# Reshaping a minibinder's interface with a Sphingomonas protein

The target was a cytoplasmic protein from Sphingomonas, possibly a single domain of it: MDDTARVWTIGRLAEALGAGEHSAELSVERVGDVLRVTMHEHGDLAVFLSVAGEQIVVSSLLWPVAEMDDAAAFNHFLLKAQKLVPLSNFAITEVDGREYYELIGELSIESTLRTILIELRVLAHNALDAAADLRHAFAAA

The starting design was a minibinder of 91 residues: MKSLRDRASLAVFLLKRFFRWNGLDEDILSVLTSFAKNGGSLEEAFEEIRDEIFEIFEILEEFGDSEQAKELRELLEEFLDYLEEEYRKRR

In silico complex, binder last:
């Protein structure tokens, strides 16, 4: 038995997720060491996968922090509420010098494909609902 | 983060997570969702919003000592208090 057969690499992820049995649900494009997964049942939302050490990082970009009327209060709310948001965490990341909210998840590189698919679906669902429910209510005028 | 609508939006987002994860009917949240999204006259909507909140309380009651249900009940109790105060101010 190959000792490495039980852990994911970005190449193994691309091959497994790109298999034809998943093509109605998602499509996969490899961009360097990152996978861009398009979730067809979630408005073609882009979800990104990467491998960092012993974890798979799953991420979807939300909206700029600068859109918030009171970002400090909103951030405090997010930290208090995160345990009610399954399989997803809110974070802030920087893209081209601007801060964005991001929804992220982390999985072991030893996770089953089934667990990875569940994470992709739940995170995509949470991201769409966050944009629909939270972005507009707290946006600056 | 102090407006009634902002508070409603936060509540709706979290309630939708709980309802979806537990296979519950999200249409139960429709009045609160519409108010959060569209606003409207609190004087005209108050009783419908309050009645829906009480229906949600009954549903959460069925989850007993669930930590998520307890946190949602507390959030909704705070929201209801704020809703009633805002209604009083507008009369």
């Amino acid at each position: 038995m190959d000792d490495t057969a039980r852990v994911w690499t970005i190449g193994r992820l691309a091959e497994a997720l790109g298999a034809g049995e998943h093509s109605a649900e998602l499509s996969v494009e490899r961009v360097g060491d990152v996978l861009r997964v398009t979730m067809h049942e979630h408005g073609d939302l882009a979800v990104f996968l990467s491998v960092a050490g012993e974890q798979i990082v799953v991420s979807s970009l939300l909206w700029p922090v600068a859109e918030m009327d009171d970002a400090a209060a909103f951030n405090h709310f997010l930290l208090k509420a995160q345990k009610l948001v399954p399989l997803s965490n809110f974070a802030i990341t920087e893209v081209d010098g601007r801060e964005y909210y991001e929804l992220i998840g982390e999985l072991s590189i030893e996770s089953t494909l089934r667990t990875i698919l569940i994470e992709l679906r739940v995170l995509a669902h949470n991201a769409l609902d966050a944009a629909a429910d939270l972005r507009h209510a707290f946006a600056a005028a | 983060m102090k407006s009634l609508r902002d508070r409603a939006s936060l509540a709706v987002f979290l309630l939708k997570r709980f309802f979806r994860w537990n296979g519950l009917d999200e249409d139960i949240l429709s009045v609160l969702t519409s108010f959060a999204k569209n606003g409207g006259s609190l004087e005209e909507a108050f009783e419908e919003i309050r009645d829906e909140i009480f229906e949600i309380f009954e549903i959460l009651e069925e989850f007993g000592d669930s930590e998520q249900a307890k946190e949602l009940r507390e959030l909704l109790e705070e929201f209801l208090d704020y809703l009633e105060e805002e209604y009083r101010k507008r009369r």

The site lay mainly on two helical stretches of the target. One carried Phe77, Ala81 and Leu84 and led into a loop at Pro86. The other presented the polar Asn126, Asp129 and Asp133 beside the nonpolar Leu134 and Phe138. The binder's helix 1 spanned both stretches, while its helix 4 rested against target Lys83 and Leu84.

All structures and changes in binding were computed predictions, unchecked by experiment. Each step added mutations to the working design, the highest-ranked sequence up to that point.

## Helices 1 and 4 against the nonpolar surface

Step 1 changed methionine 1 to isoleucine and leucine 75 to arginine, and predicted affinity increased. Binder Leu75 had made no lasting contact, whereas the longer Arg75 hydrogen-bonded to the backbone of target Lys80 and lay against Ala81. Binder Ile1 kept methionine's contact with target Phe138 but lost Phe77. Elsewhere, binder Phe13 and Trp21 picked up target Val85 and Leu87, respectively. The new hydrogen bond was a plausible source of the gain, though neither mutation was tested alone. Both were carried forward.

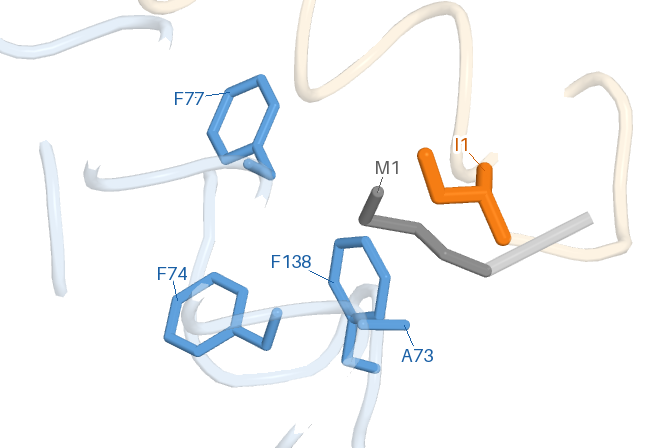
Methionine 1 to isoleucine near target Phe77 and Phe138, with the old side chain gray, the new one orange and target residues blue. Each close-up shows one of several predicted models, with close polar atoms joined by dashes; a bond that most other predictions lack is treated as absent in the text.

Step 2 combined leucine 10 to isoleucine, glutamate 71 to arginine and leucine 72 to methionine. The variant ranked far lower and was dropped. In the working design, Leu10 touched target Phe77 and Phe138, while binder Glu71 and Leu72 met target Leu84. The variant could not be placed reliably, leaving its contacts unknown. Isoleucine branches closer to the backbone than leucine and may have fitted the aromatic rings poorly, or Arg71 may have been repelled by target Lys83.

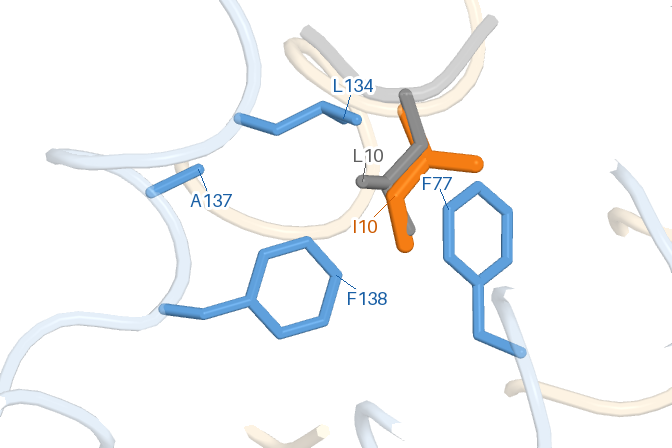
Leucine 10 to isoleucine beside target Phe77, Leu134 and Phe138.

In step 3, phenylalanine 13 to isoleucine, lysine 37 to arginine and leucine 72 to phenylalanine were predicted to destabilize the complex greatly. Binder Phe13 had nestled among target Val85, Phe90, Ala130 and Leu134, also touching Asp129 and Asp133. Binder Leu72 had met target Leu84, and Lys37 had no regular partner. No dependable arrangement emerged for the variant. Isoleucine may have underfilled the ring's space, and the larger Phe72 may have crowded its neighbors.

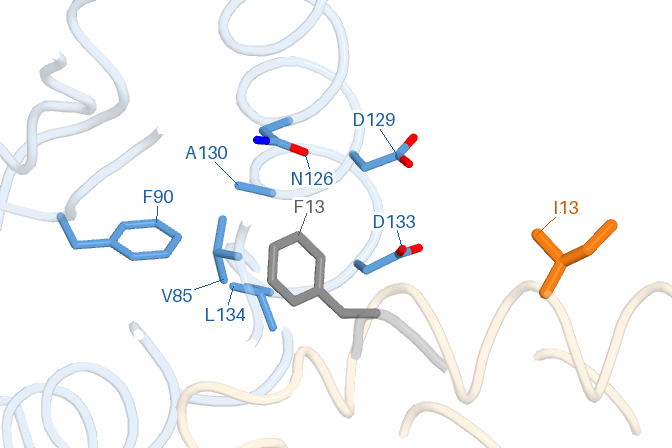
Phenylalanine 13 to isoleucine, laid onto the earlier pose, among target Val85, Phe90, Ala130 and Leu134.

## Around target Asp129 and Leu84

Step 4 introduced leucine 14 to phenylalanine, lysine 16 to isoleucine and arginine 17 to leucine. Predicted affinity decreased sharply, and the binder's position became uncertain. Binder Lys16 had formed salt bridges with target Asp129 and Asp133, and binder Arg17 had paired with Asp129 while hydrogen-bonding to target Asn126. Nonpolar side chains can supply neither interaction. Binder Leu14 had also fitted against target Phe77, Ala81 and Leu84, so added bulk there could have shared the blame.

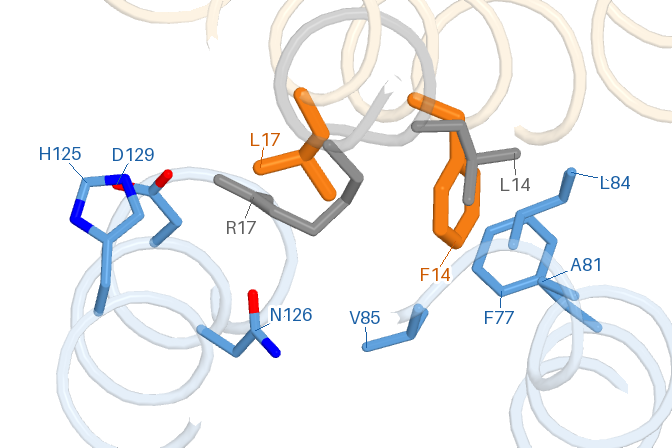
Arginine 17 to leucine and leucine 14 to phenylalanine, laid onto the earlier pose, with target Phe77, Leu84, Asn126 and Asp129.

Step 5 paired arginine 17 to lysine with serine 66 to aspartate, giving what was expected to be a much weaker binder. Lys17 preserved the hydrogen bond to target Asn126 and the salt bridge to Asp129, but no longer touched Val85. Binder Leu14 also lost target Phe77, and binder Arg75 lost target Ala81. Position 66 had no steady partner in either form. Keeping the positive charge was not enough here, perhaps because lysine lacks arginine's broad, flat tip for packing.

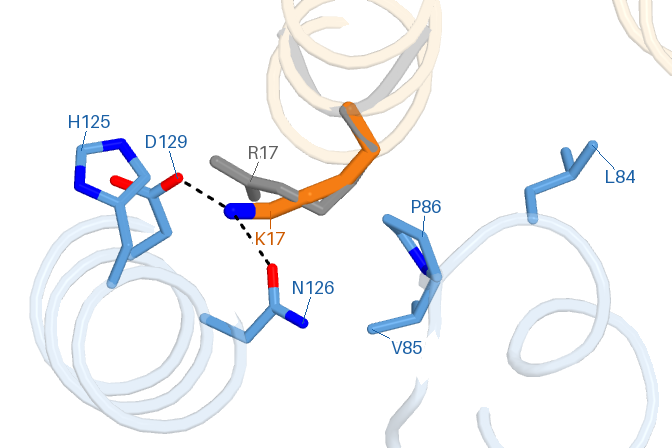
Arginine 17 to lysine near target Val85, Pro86, Asn126 and Asp129.

With leucine 10 to tryptophan and glutamine 68 to aspartate, step 6 ranked far below the working design. Binder Leu10 had lain against target Phe77 and Phe138, and binder Gln68 against target Leu84. No trustworthy model showed what replaced those contacts. Tryptophan may have been too large for its space, while a short, charged aspartate would be a poor neighbor for leucine.

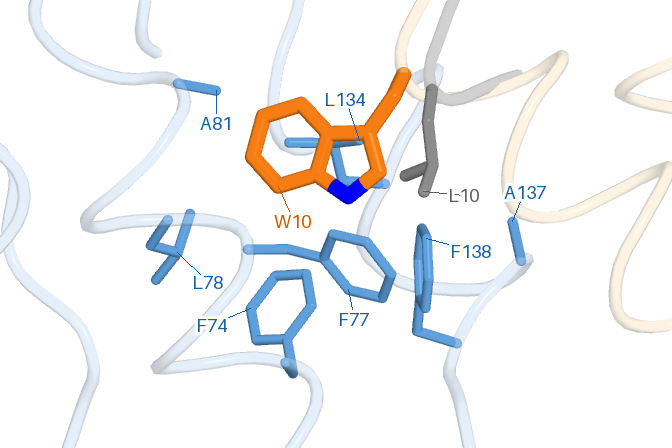
Leucine 10 to tryptophan among target Phe74, Phe77, Leu134 and Phe138.

Step 7 tried arginine 17 to lysine with threonine 33 to isoleucine, and predicted affinity decreased. Lys17 again held the polar contacts and lost target Val85, while binder position 33 stayed out of contact. Binder Arg75 gave up its hydrogen bond and its contact with target Ala81, ending up near the like charge of target Lys80. Both lysine variants thus fell short, suggesting a preference for arginine, although the milder loss here implied that the accompanying mutations mattered too.

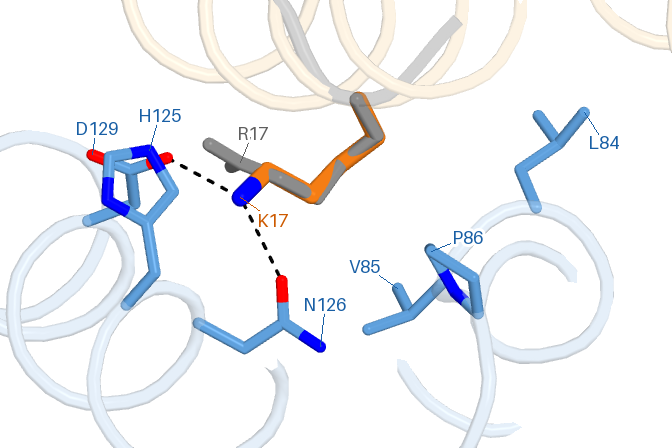
Arginine 17 to lysine beside target Val85, Asn126 and Asp129.

## The patch around target Phe77 and Phe138

Step 8 changed lysine 2 to leucine, aspartate 6 to glycine and serine 9 to isoleucine. The result was expected to be a stronger binder. Lys2 had lacked a stable partner, but Leu2 reached target Ala73, Phe77 and Phe138. Binder Ser9 had only grazed the surface, whereas Ile9 settled against target Ala137 and Phe138. Binder Gly6 gave up aspartate's contact with Ala137 and merely brushed Phe138.

Elsewhere, binder Lys37 gained a salt bridge to target Asp133, and binder Arg7 and Leu10 gained packing while Ile1 and Phe13 lost some. Better coverage of a nonpolar patch was the likely benefit, though no single mutation could be credited. All three entered the working design.

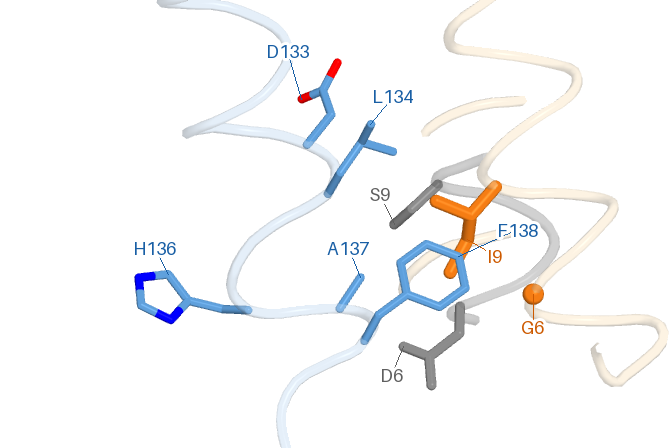
Serine 9 to isoleucine and aspartate 6 to glycine near target Asp133, Ala137 and Phe138.

Step 9, glycine 6 to alanine with leucine 42 to phenylalanine, ranked much lower. Binder Ala6 made fuller contact with target Phe138, and Ile1 gained a backbone hydrogen bond to target Asp70, while binder Arg7 lost target Phe77. These shifts did not explain so large a drop. Position 42, in the binder's helix 3, stayed off the target, so phenylalanine there may have disturbed the binder's own packing.

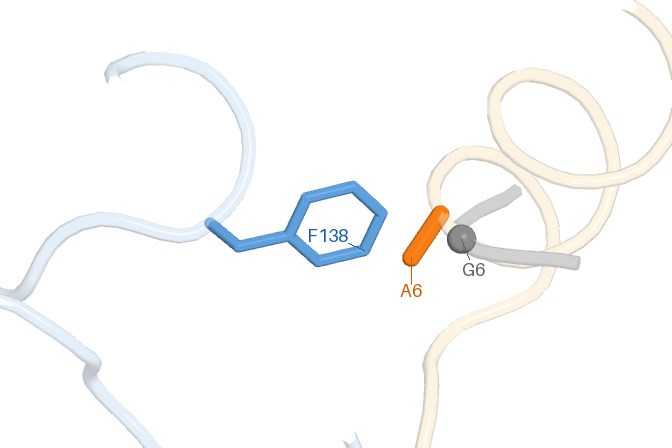
Glycine 6 to alanine beside target Phe138.

Step 10 changed leucine 14 to glycine and arginine 75 to serine, which was predicted to destabilize the complex severely. Binder Leu14 had covered target Ala81 and Leu84, and in this working design Arg75 leaned on target Phe77. The variant had no well-defined place on the target. Both mutations removed packing surface, and glycine's flexibility may also have loosened the middle of helix 1.

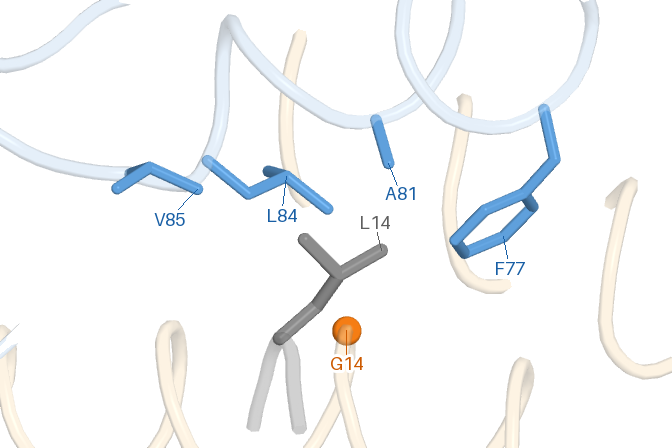
Leucine 14 to glycine facing target Phe77, Ala81 and Leu84.

In step 11, leucine 10 to valine and glutamate 67 to isoleucine left predicted affinity essentially unchanged. The smaller Val10 retained target Phe77 but lost Leu134 and Phe138, and Ile67 could not keep glutamate's salt bridge to target Lys83. Binder Leu2 and Arg7 also left Phe77. New hydrogen bonds, from binder Ser3 and Arg75 to the target backbone at Ala140 and Lys80, may have compensated. Neither mutation was kept.

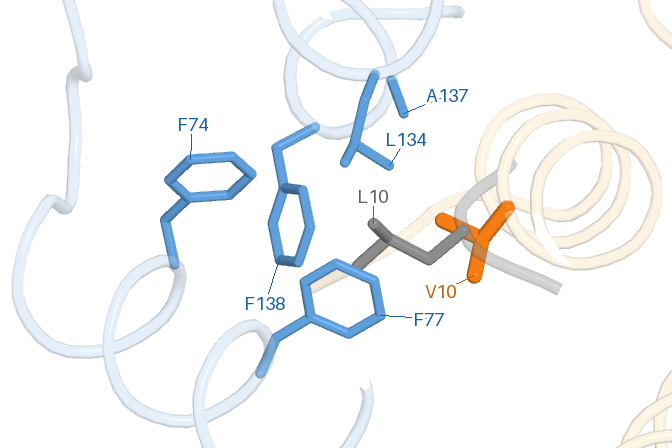
Leucine 10 to valine near target Phe77, Leu134 and Phe138.

Step 12 joined leucine 10 to valine with valine 12 to isoleucine, and the variant ranked far lower. Val10 again kept only target Phe77, and binder Leu2 and Arg7 again withdrew from that ring. Binder position 12 made no consistent contact before or after. The hydrogen bonds gained in step 11 did not appear, which might account for the difference. Valine's effect evidently had to be judged together with its companion mutation.

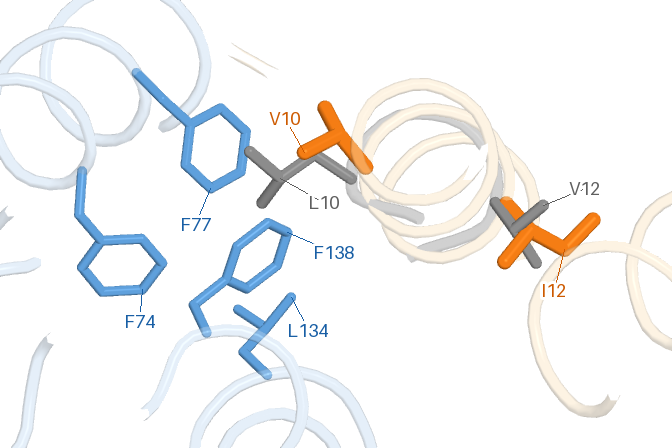
Leucine 10 to valine and valine 12 to isoleucine, with target Phe77, Leu134 and Phe138.

Step 13 brought leucine 2 to asparagine, glycine 6 to serine and phenylalanine 13 to tyrosine. Predicted affinity fell steeply. The polar Asn2 abandoned target Ala73, Phe77 and Phe138, although binder Ile1 moved onto part of that patch and Ser6 touched Phe138. Binder Tyr13 kept target Leu134 and gained Asp133, but lost Phe90, Asp129 and Ala130. Binder Lys16 also lost its salt bridge to Asp133. Tyrosine's hydroxyl may have suited the largely nonpolar recess poorly, but its effect could not be separated from the others.

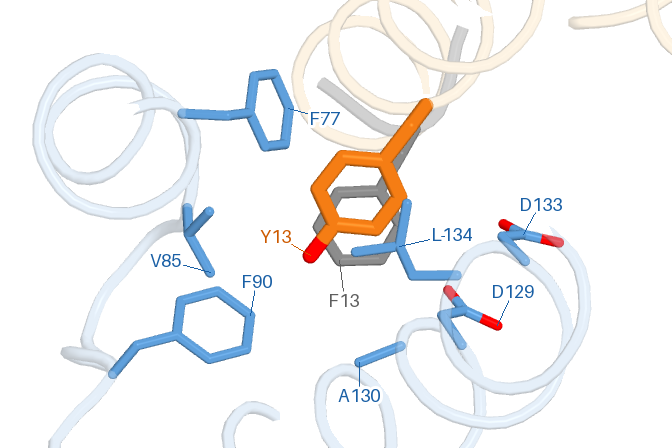
Phenylalanine 13 to tyrosine among target Phe90, Ala130, Asp133 and Leu134.

## The binder's amino terminus

Step 14 changed isoleucine 1 to methionine and leucine 4 to isoleucine, a pair predicted to stabilize the complex. Ile1 had only skimmed target Ala73, and Met1, Leu4 and Ile4 all lacked steady target contacts. The differences appeared in their neighbors. Binder Ser3 hydrogen-bonded to the backbone of target Ala140 and touched Ala141, and binder Arg5 also met Ala140. Meanwhile, binder Leu2 released target Ala73 and Phe77, and binder Arg7 released Phe77. The mutations may have acted indirectly, by repositioning the amino terminus. Both were adopted.

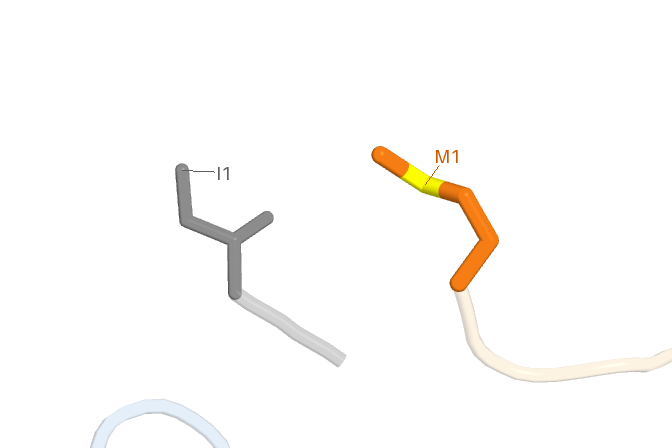
Isoleucine 1 to methionine, with the old binder laid onto the new pose and no target residue near enough to draw.

Step 15, serine 3 to glutamate with arginine 75 to tyrosine, was expected to give a far weaker binder. Glu3 lost serine's hold on target Ala140 and Ala141, and binder Arg5 came away from both. Tyr75 kept target Phe77 but not Ala81, and binder Leu72 lost target Leu84. New salt bridges, from binder Arg20 and Glu71 to target Asp129 and Lys83, did not make up the difference. Glutamate's side chain normally cannot donate a hydrogen bond as serine's does, which may have helped release the target's tail.

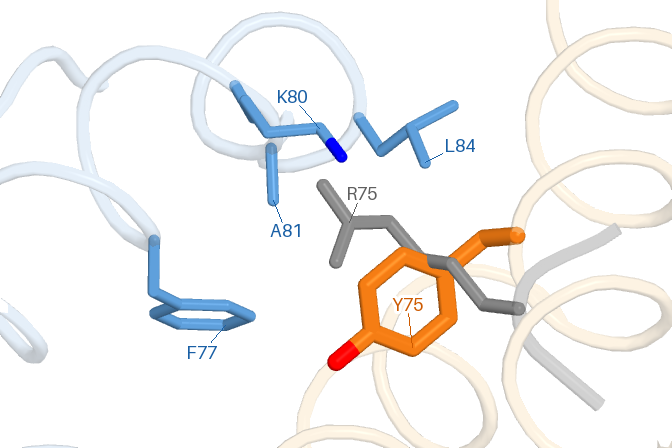
Arginine 75 to tyrosine beside target Phe77, Lys80 and Ala81.

## The middle of helix 1 and neighboring helix 4

Step 16 changed arginine 17 to aspartate and arginine 75 to phenylalanine, and predicted affinity decreased greatly. Binder Arg17 had engaged target Pro86, Asn126 and Asp129, while binder Arg75 had rested on target Phe77 and Ala81. The new geometry was too uncertain to interpret. Repulsion was a reasonable suspicion, since an acidic residue had replaced the salt-bridge partner of Asp129.

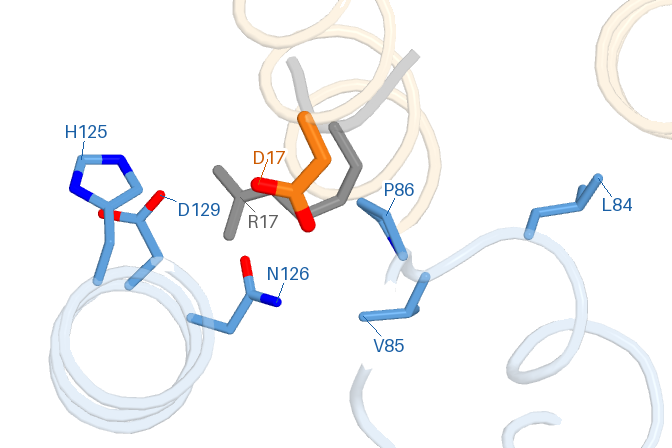
Arginine 17 to aspartate near target Pro86, Asn126 and Asp129.

Step 17 combined leucine 14 to alanine with glutamate 71 to aspartate and ranked far lower. Binder Leu14 had contacted target Phe77, Ala81 and Leu84, with binder Glu71 also touching Leu84. No convincing binding position was found for the variant. Shortening both side chains probably left this nonpolar surface poorly covered, in keeping with step 10.

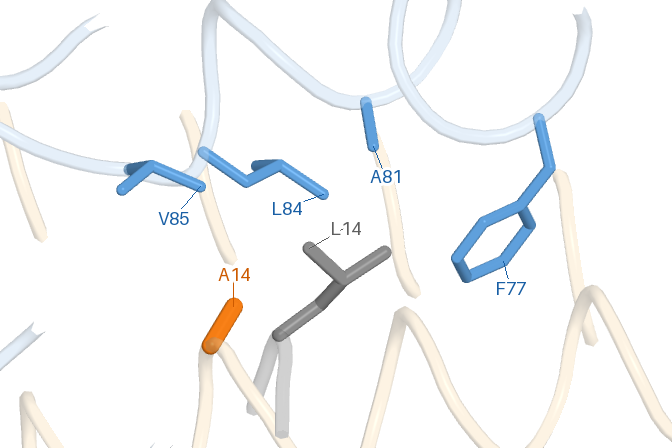
Leucine 14 to alanine facing target Phe77, Ala81 and Leu84.

## The interface as a whole

The best design came from step 14: MLSIRGRAILAVFLLKRFFRWNGLDEDILSVLTSFAKNGGSLEEAFEEIRDEIFEIFEILEEFGDSEQAKELRERLEEFLDYLEEEYRKRR

It ranked far higher than the start, and its interface was modelled with confidence. It retained lysine 2 to leucine, leucine 4 to isoleucine, aspartate 6 to glycine, serine 9 to isoleucine and leucine 75 to arginine. Position 1 had returned to methionine.

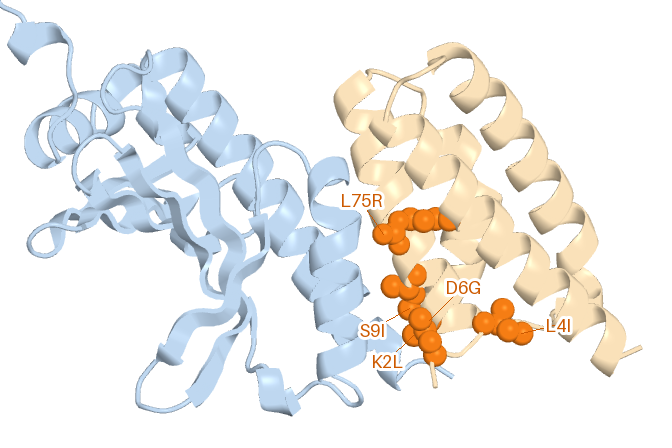
The final complex, with the target pale blue, the binder pale orange and side chains that differ from the start as orange spheres.

The predictions favored a binder whose helix 1 offered a closely fitted nonpolar face. Binder Leu10 and Leu14 covered target Phe77, binder Phe13 sat against target Ala130 and Leu134, and binder Leu2 and Ile9 extended the coverage to target Phe138 and Ala137. Beside this face, they favored arginine at position 17, combining packing with polar bonds to target Asn126 and Asp129. At the edges, they favored a small hydrogen-bond donor at position 3, arginine at 75, and side chains at 68, 71 and 72 long enough to reach target Leu84.

Because mutations always came in groups, these preferences remained inferences. The predictions argued against enlarging or shrinking binder Leu14, putting a bulky ring at position 10, replacing Phe13, making position 2 polar, and removing or reversing the positive charge that faced target Asp129.